Engineer: The target is a protein from Actinomycetes with a cro/C1-type helix-turn-helix domain, and the binder is a nanobody.

Target sequence: MPRRERPLDPGDSDLLRFATDLRRLREKAGGPSYRAMATRAHYSAASLSEAAGGRRLPTRSLTLAYVRVCGGNLAEWEQRWRRLVSGACPVRRPCC

Starting nanobody: EVQLVESGGGLVQAGGSLRLSCVASGITLSNFGTAWYRQPPGNERDWVATISRSRTLYADSVKGRFTVSRDNAKNTLYLQMNSLEPEDTATYYCWDVGNQIWGQGTLVTVSS

Here is the predicted structure of the unmutated complex.
Amino acid sequence: MPRRERPLDPGDSDLLRFATDLRRLREKAGGPSYRAMATRAHYSAASLSEAAGGRRLPTRSLTLAYVRVCGGNLAEWEQRWRRLVSGACPVRRPCC
Amino acid sequence: EVQLVESGGGLVQAGGSLRLSCVASGITLSNFGTAWYRQPPGNERDWVATISRSRTLYADSVKGRFTVSRDNAKNTLYLQMNSLEPEDTATYYCWDVGNQIWGQGTLVTVSS
């Protein structure tokens, strides 16, 4: 059954990679605490922590705020984010 | 005016050394983190090194060859680059985490 082998679940794998790379970006920024990031990002520390948690795709705005505060490439990360929102089949249905 | 200004770039032979400087004016470099990035010709900007209050971090490609340091009295970030390779050719930028500003870049060209 498809659910056991979810090769159609690259979205979860991609989401975990997205979150891992956000955490890596924070490390490259010197490992600021989420509290220290919150003031400059204009998001709560809890929201920033959740964005890099790997359980849910954060919003575009939260993603870009996280990336900006950590010195990441905004265009690159927006493109990655849009790809995840669209999934593997962005046109008509999630997997088409 | 608030700005970061990089200097020290230039043309150097492979195996050579350069020291880049990044002077902050209008702001004080923060203790949260200050970093060097580089953008090779035709490529995206890559992280190089970060110095924060109590640690330094380096990209794997530059470990052992590059050293980042800060002089808080001079409000200046440095990057000592040794054993340069042609692949190190790039525009080097400094970035200050706390103040959220980038410098304008200094070009390093490493010839073989």

Where does the nanobody sit?

Analyst: On a patch of helices and loops. One part runs from target R26 through A29, into the G30, G31 and P32 loop, and on to A36, M37 and R40. The other spans R68 to N73. Every structure and outcome here is computed, and nothing is measured. Numbering runs sequentially along each chain, with no antibody scheme.

Engineer: Each variant is compared with the template, the best design so far. What does S52L in CDR2 do?

Analyst: It weakens the modelled interaction. Binder S52 only grazes target G30, and with leucine the complex has no reliable placement. A larger, branched side chain may not fit beside this loop, but there are no new contacts to check.

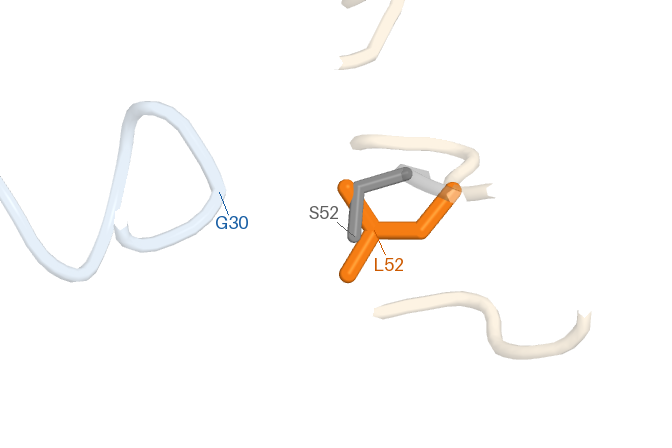
S52L near target G30, with the old side chain gray, the new one orange and target residues blue. Only one of the repeated predictions is pictured each time, with dashes for its possible hydrogen bonds; the text goes by what most predictions agree on, which may be fewer bonds.

Engineer: What about G33Y/Q100Y?

Analyst: The modelled interaction gets weaker. In the template, binder G33 in CDR1 brushes target A29, while Q100 in CDR3 rests against target V69 and hydrogen-bonds to its backbone. The variant's position is uncertain, so I cannot say which tyrosine is responsible.

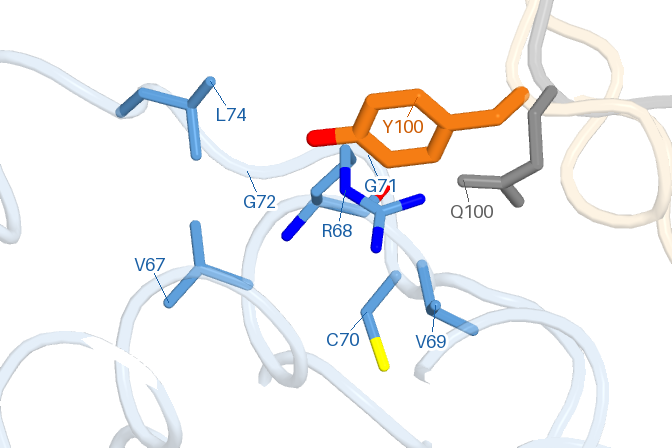
Q100Y laid onto the template's pose, near target R68, V69, C70 and G71.

Engineer: And F32W/S54T?

Analyst: Predicted binding is about the same. Binder F32 in CDR1 lies against target A36, and the larger tryptophan also reaches target P32. Binder Q100 gains contact with target R40, while position 54 in CDR2 makes no lasting contact either way. The extra packing brings no evident benefit, and the template stays.

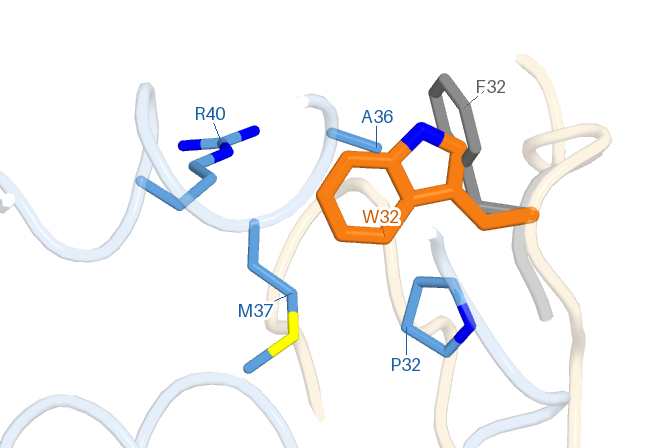
F32W with target P32, A36, M37 and R40.

Engineer: What does S54T do alone?

Analyst: Again the modelled interaction hardly changes. Neither serine nor threonine engages the target consistently, so the added methyl group probably has nothing to press against.

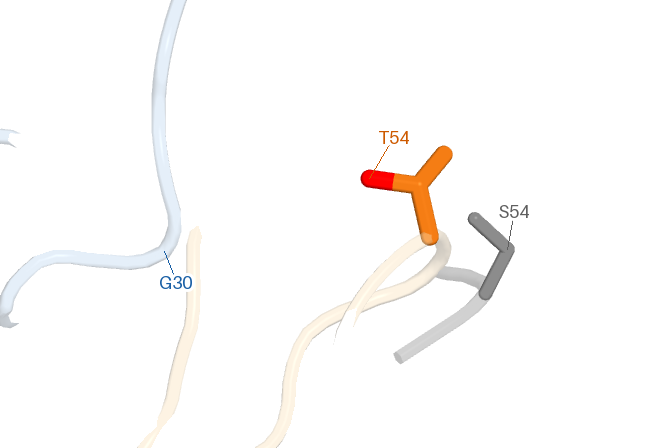
S54T with target G30.

Engineer: How does N31D/R55Y fare?

Analyst: The modelled interaction gets stronger, and this variant becomes the template. Binder R55 in CDR2 only skims target G30, whereas tyrosine lies against it and hydrogen-bonds to the backbone of target E27. Glycine leaves the backbone exposed, which can suit a flat ring. Position 31 in CDR1 has no persistent contact before or after, but the pair also lowers the binder's net charge, and neither mutation can take the credit alone.

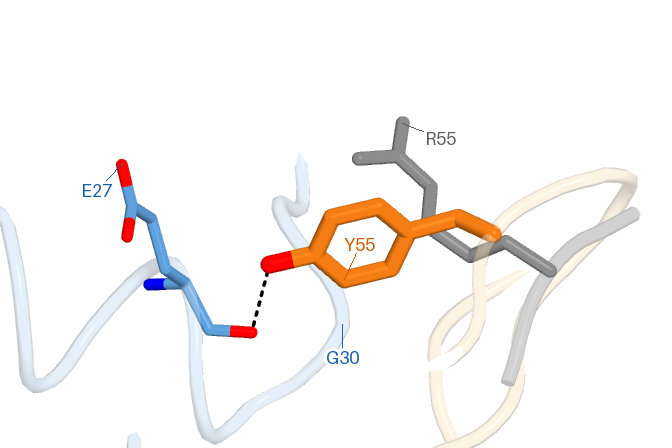
R55Y with target E27 and G30.

Engineer: With those in place, what does F32L do?

Analyst: It makes the modelled interaction much stronger and is carried forward. In this template, binder F32 touches target P32 and A36, while leucine keeps only A36. The contacts do not explain the gain. A smaller hydrophobic side chain may let the surrounding loops settle better, but that is an inference.

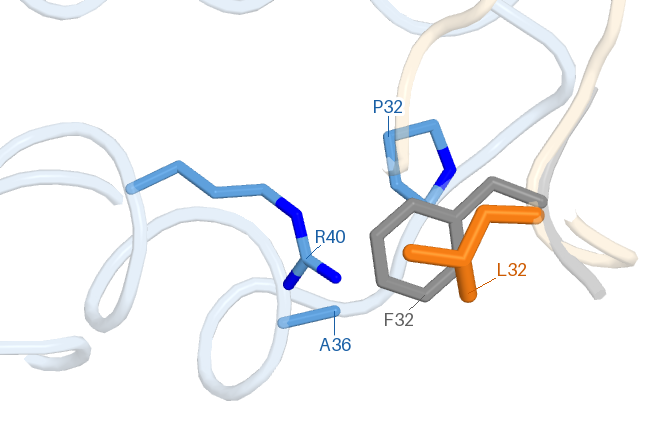
F32L with target P32, A36 and R40.

Engineer: What happens with V97I in CDR3?

Analyst: The modelled interaction becomes much weaker. Binder V97 nestles against target A29 and P32, and isoleucine retains only P32. Both residues branch right next to the backbone, so isoleucine may have little freedom to steer its extra carbon into a space that fits.

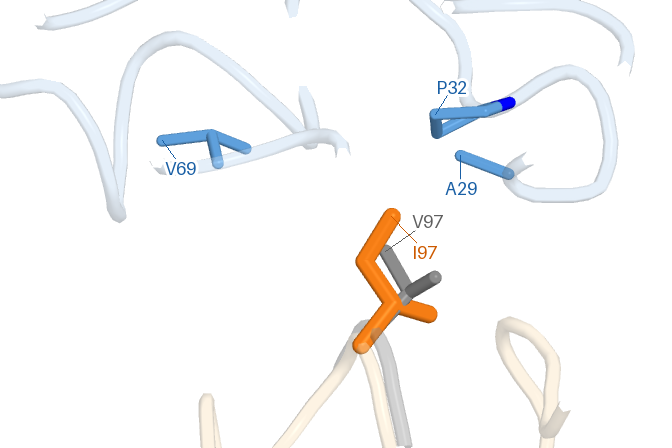
V97I with target A29, P32 and V69.

Engineer: And V97M?

Analyst: That strengthens the modelled interaction, and it joins the template. Methionine also gives up target A29, so that loss alone cannot explain the isoleucine result. It keeps P32 and extends to target M37 and R40. Its flexible, unbranched chain can plausibly thread toward that helix and meet the nonpolar parts of both side chains.

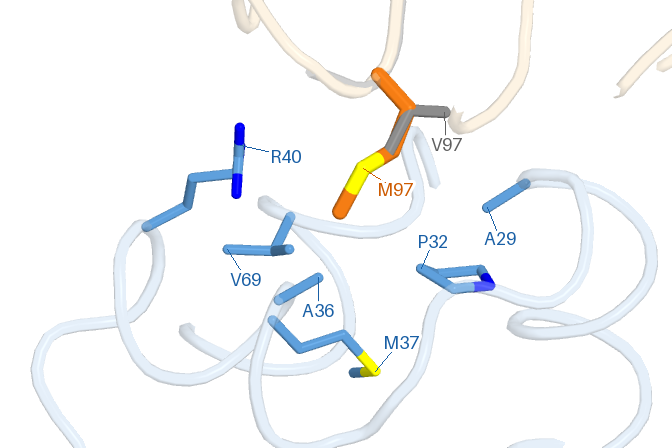
V97M with target A29, P32, M37 and R40.

Engineer: What does S52N give?

Analyst: There is little change in the modelled interaction, so serine stays. In the current template, binder S52 both touches target G30 and hydrogen-bonds to its backbone. Asparagine keeps the bond without the packing, suggesting that either small polar residue can serve.

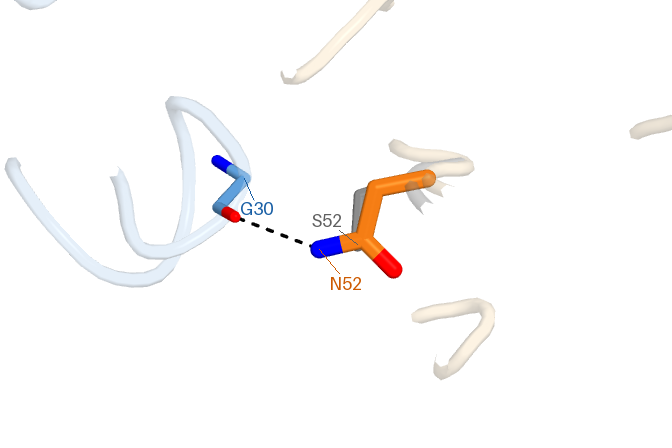
S52N with target G30.

Engineer: How about M97Y?

Analyst: The modelled interaction weakens. Tyrosine keeps target P32 and R40 but trades M37 for V69. Elsewhere, binder L32 comes off target A36, and binder framework residue Y37 loses its hydrogen bond to the backbone of target G71. The rigid ring seems to shift the nanobody enough to disturb both parts of the site.

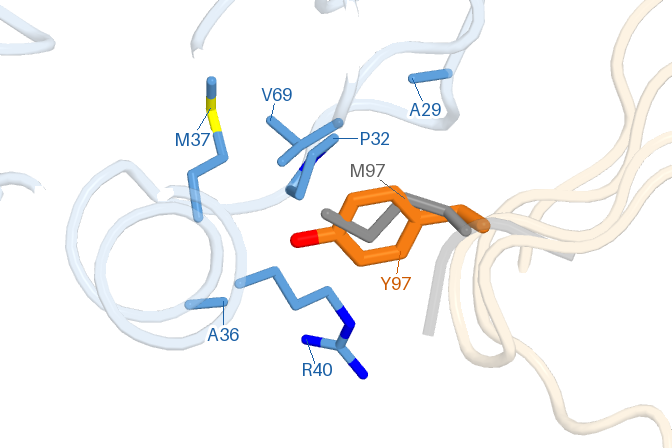
M97Y with target P32, M37, R40 and V69.

Engineer: What does G33Y do by itself on this template?

Analyst: It leaves the modelled interaction far weaker. Binder G33 sits lightly by target A29 and G30, while tyrosine presses on G30, G31 and P32. Those new contacts come with losses: binder L32 leaves target A36, binder M97 leaves target R40, and binder Y37 no longer bonds to target G71. The ring probably acts as a wedge where the chains otherwise come close.

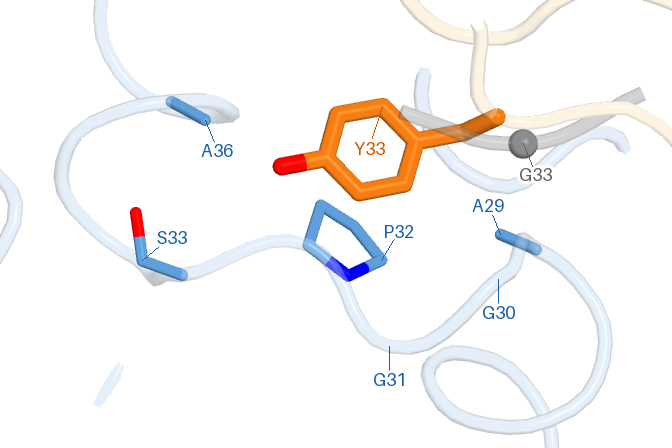
G33Y with target A29, G30, G31 and P32.

Engineer: And Y55L?

Analyst: The modelled interaction holds about level, and the template keeps tyrosine. Here binder Y55 covers target G30 and G31 and hydrogen-bonds to the backbone of E27 and G31. Leucine keeps only the packing against G30. Covering that glycine may therefore matter more than the hydrogen bonds, which appear dispensable.

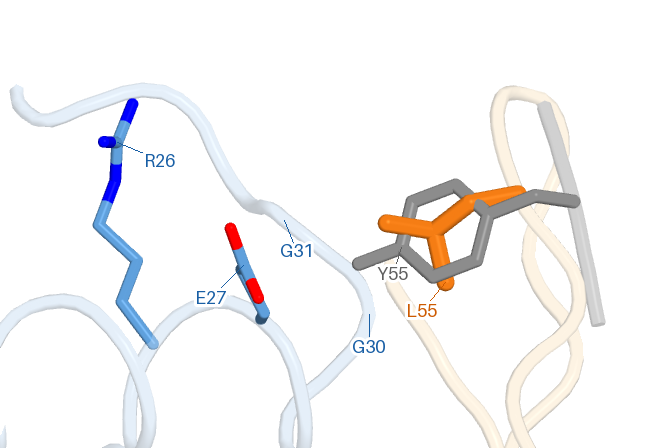
Y55L with target E27, G30 and G31.

Engineer: What comes of Y55E/M97S?

Analyst: A large drop in the strength of the modelled interaction. Binder E55 loses the tyrosine's loop contacts and only brushes target E27, which carries the same charge. Binder S97 hydrogen-bonds to the backbone of target A29 but gives up methionine's packing on P32, M37 and R40. Binder L32 also loses target A36. Reduced nonpolar contact is a plausible cause, though each mutation's share is unknown.

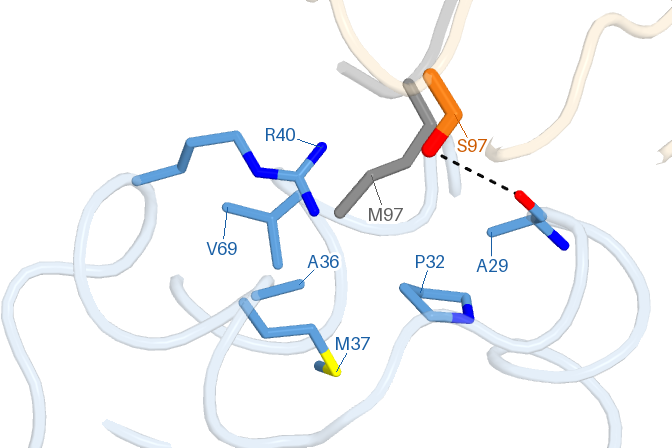
M97S with target A29, P32, M37 and R40.

Engineer: What about A35W, at the end of CDR1?

Analyst: The modelled interaction gets much weaker. Binder A35 makes only glancing contact with target K28, and the tryptophan variant finds no dependable binding position. Light contact need not mean spare room, and the ring may crowd the target or the nanobody's own neighboring residues.

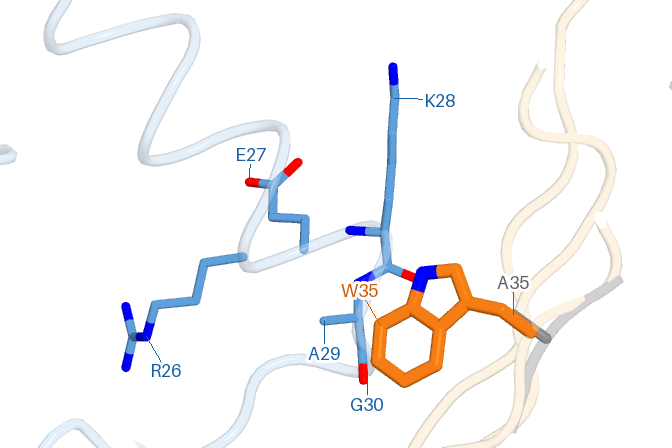
A35W laid onto the template's pose, near target E27, K28 and A29.

Engineer: And Q100M?

Analyst: It gives a weaker modelled interaction. Binder Q100 lies against target R40 and V69 and hydrogen-bonds to the V69 backbone. Methionine keeps that packing and adds target R68, but cannot donate the bond. V69 is near a helix end, where backbone carbonyls often lack partners, so glutamine's amide may be worth more than extra nonpolar contact.

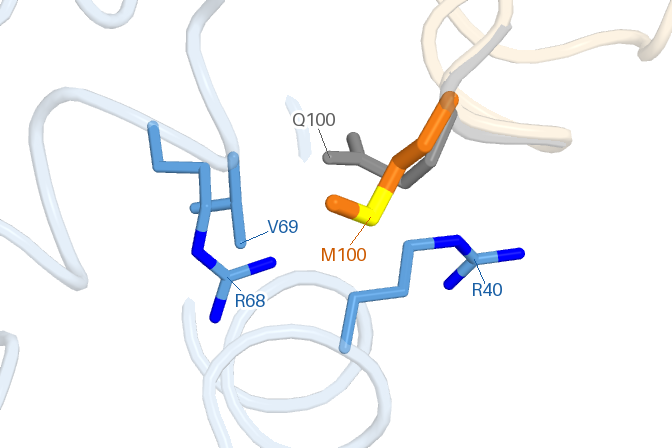
Q100M with target R40, R68 and V69.

Engineer: How does G33K do?

Analyst: The modelled interaction is far weaker. Glycine's close approach to target A29 and G30 gives way to a complex whose arrangement is uncertain. Lysine is flexible, but it still brings bulk, along with a charge that is costly to bury.

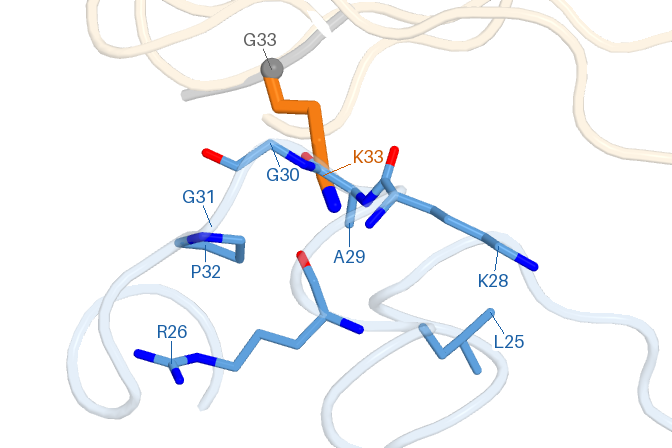
G33K laid onto the template's pose, near target K28, A29, G30 and P32.

Engineer: What is the effect of T50D in CDR2?

Analyst: It sharply weakens the modelled interaction. Binder T50 touches target K28 and hydrogen-bonds to its backbone, and with aspartate no trustworthy pose emerges. An acid near a lysine sounds attractive, but the bonding partner here is the backbone. Aspartate lacks threonine's hydroxyl donor and methyl group, and may put a charge against a carbonyl oxygen.

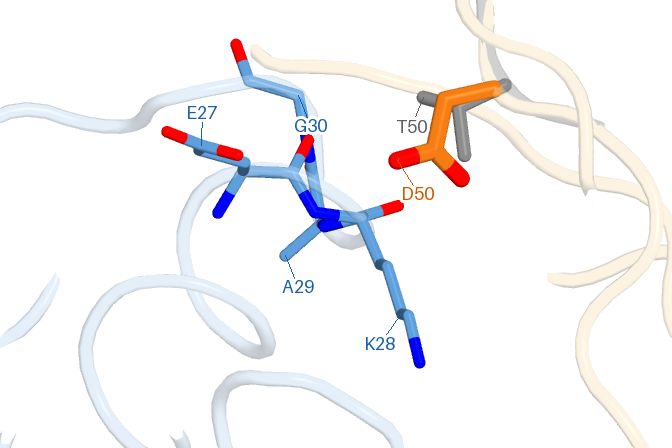
T50D laid onto the template's pose, near target E27, K28, A29 and G30.

Engineer: And G33F?

Analyst: The modelled interaction again gets much weaker. Where glycine skims target A29 and G30, phenylalanine leaves the docking unresolved. Tyrosine, lysine and phenylalanine differ in chemistry but are all large, which points to lack of room. Glycine's backbone flexibility could matter too.

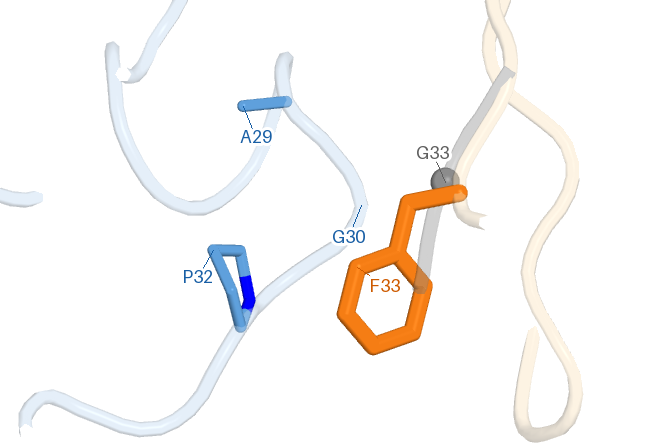
G33F with target A29, G30 and P32.

Engineer: What does S52G/L57H do in CDR2?

Analyst: Predicted binding is weaker. Glycine at binder position 52 loses serine's packing and hydrogen bond with target G30, and histidine at 57 loses leucine's contact with target E27. Binder Y37 also drops its bond to target G71. Either mutation, or both, could be loosening the interface.

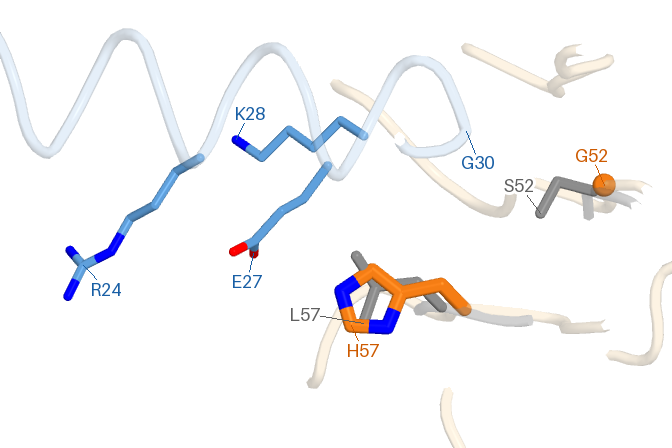
S52G/L57H with target R24, E27, K28 and G30.

Engineer: Which design comes out best overall?

Analyst: The one carrying N31D/F32L/R55Y/V97M. Its modelled interaction is much stronger than the starting nanobody's, and its interface is predicted with confidence, although real binding is unknown.

Final nanobody: EVQLVESGGGLVQAGGSLRLSCVASGITLSDLGTAWYRQPPGNERDWVATISRSYTLYADSVKGRFTVSRDNAKNTLYLQMNSLEPEDTATYYCWDMGNQIWGQGTLVTVSS

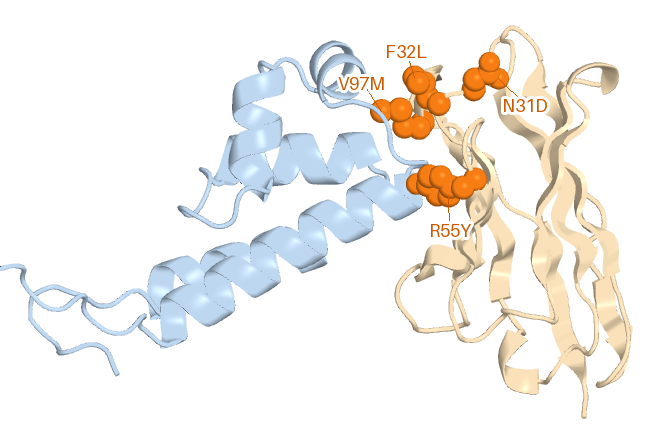
The final complex, with the target pale blue, the binder pale orange and the side chains that differ from the start as orange spheres.

Engineer: So what does this target want from a binder?

Analyst: The predictions favor a close fit around its glycine-rich loop, with nonpolar packing and hydrogen bonds to exposed backbone. On the binder, they favor leucine over phenylalanine at 32, against target A36, and flexible methionine at 97, reaching target P32, M37 and R40. Position 55 takes tyrosine or leucine over target G30. Hydrogen-bond donors suit the backbone contacts: threonine at 50 for target K28, serine or asparagine at 52 for G30, and glutamine at 100 for V69.

Binder L57 rests on target E27, though its contribution is not isolated. Other contacts are present but untested by mutation. Binder W47 lies against target K28, W95 spans target A29 and V69 through G71, and W102 meets G71. Binder Y37, E44 and G98 hydrogen-bond to target G71, N73 and R40, respectively.

The predictions favor keeping glycine at binder position 33 and alanine at 35. They argue against bulky replacements there, aspartate at 50, leucine at 52, isoleucine or tyrosine at 97, and methionine at 100. A side chain that touches more of this target can still weaken predicted binding if it displaces its neighbors or gives up a useful hydrogen bond.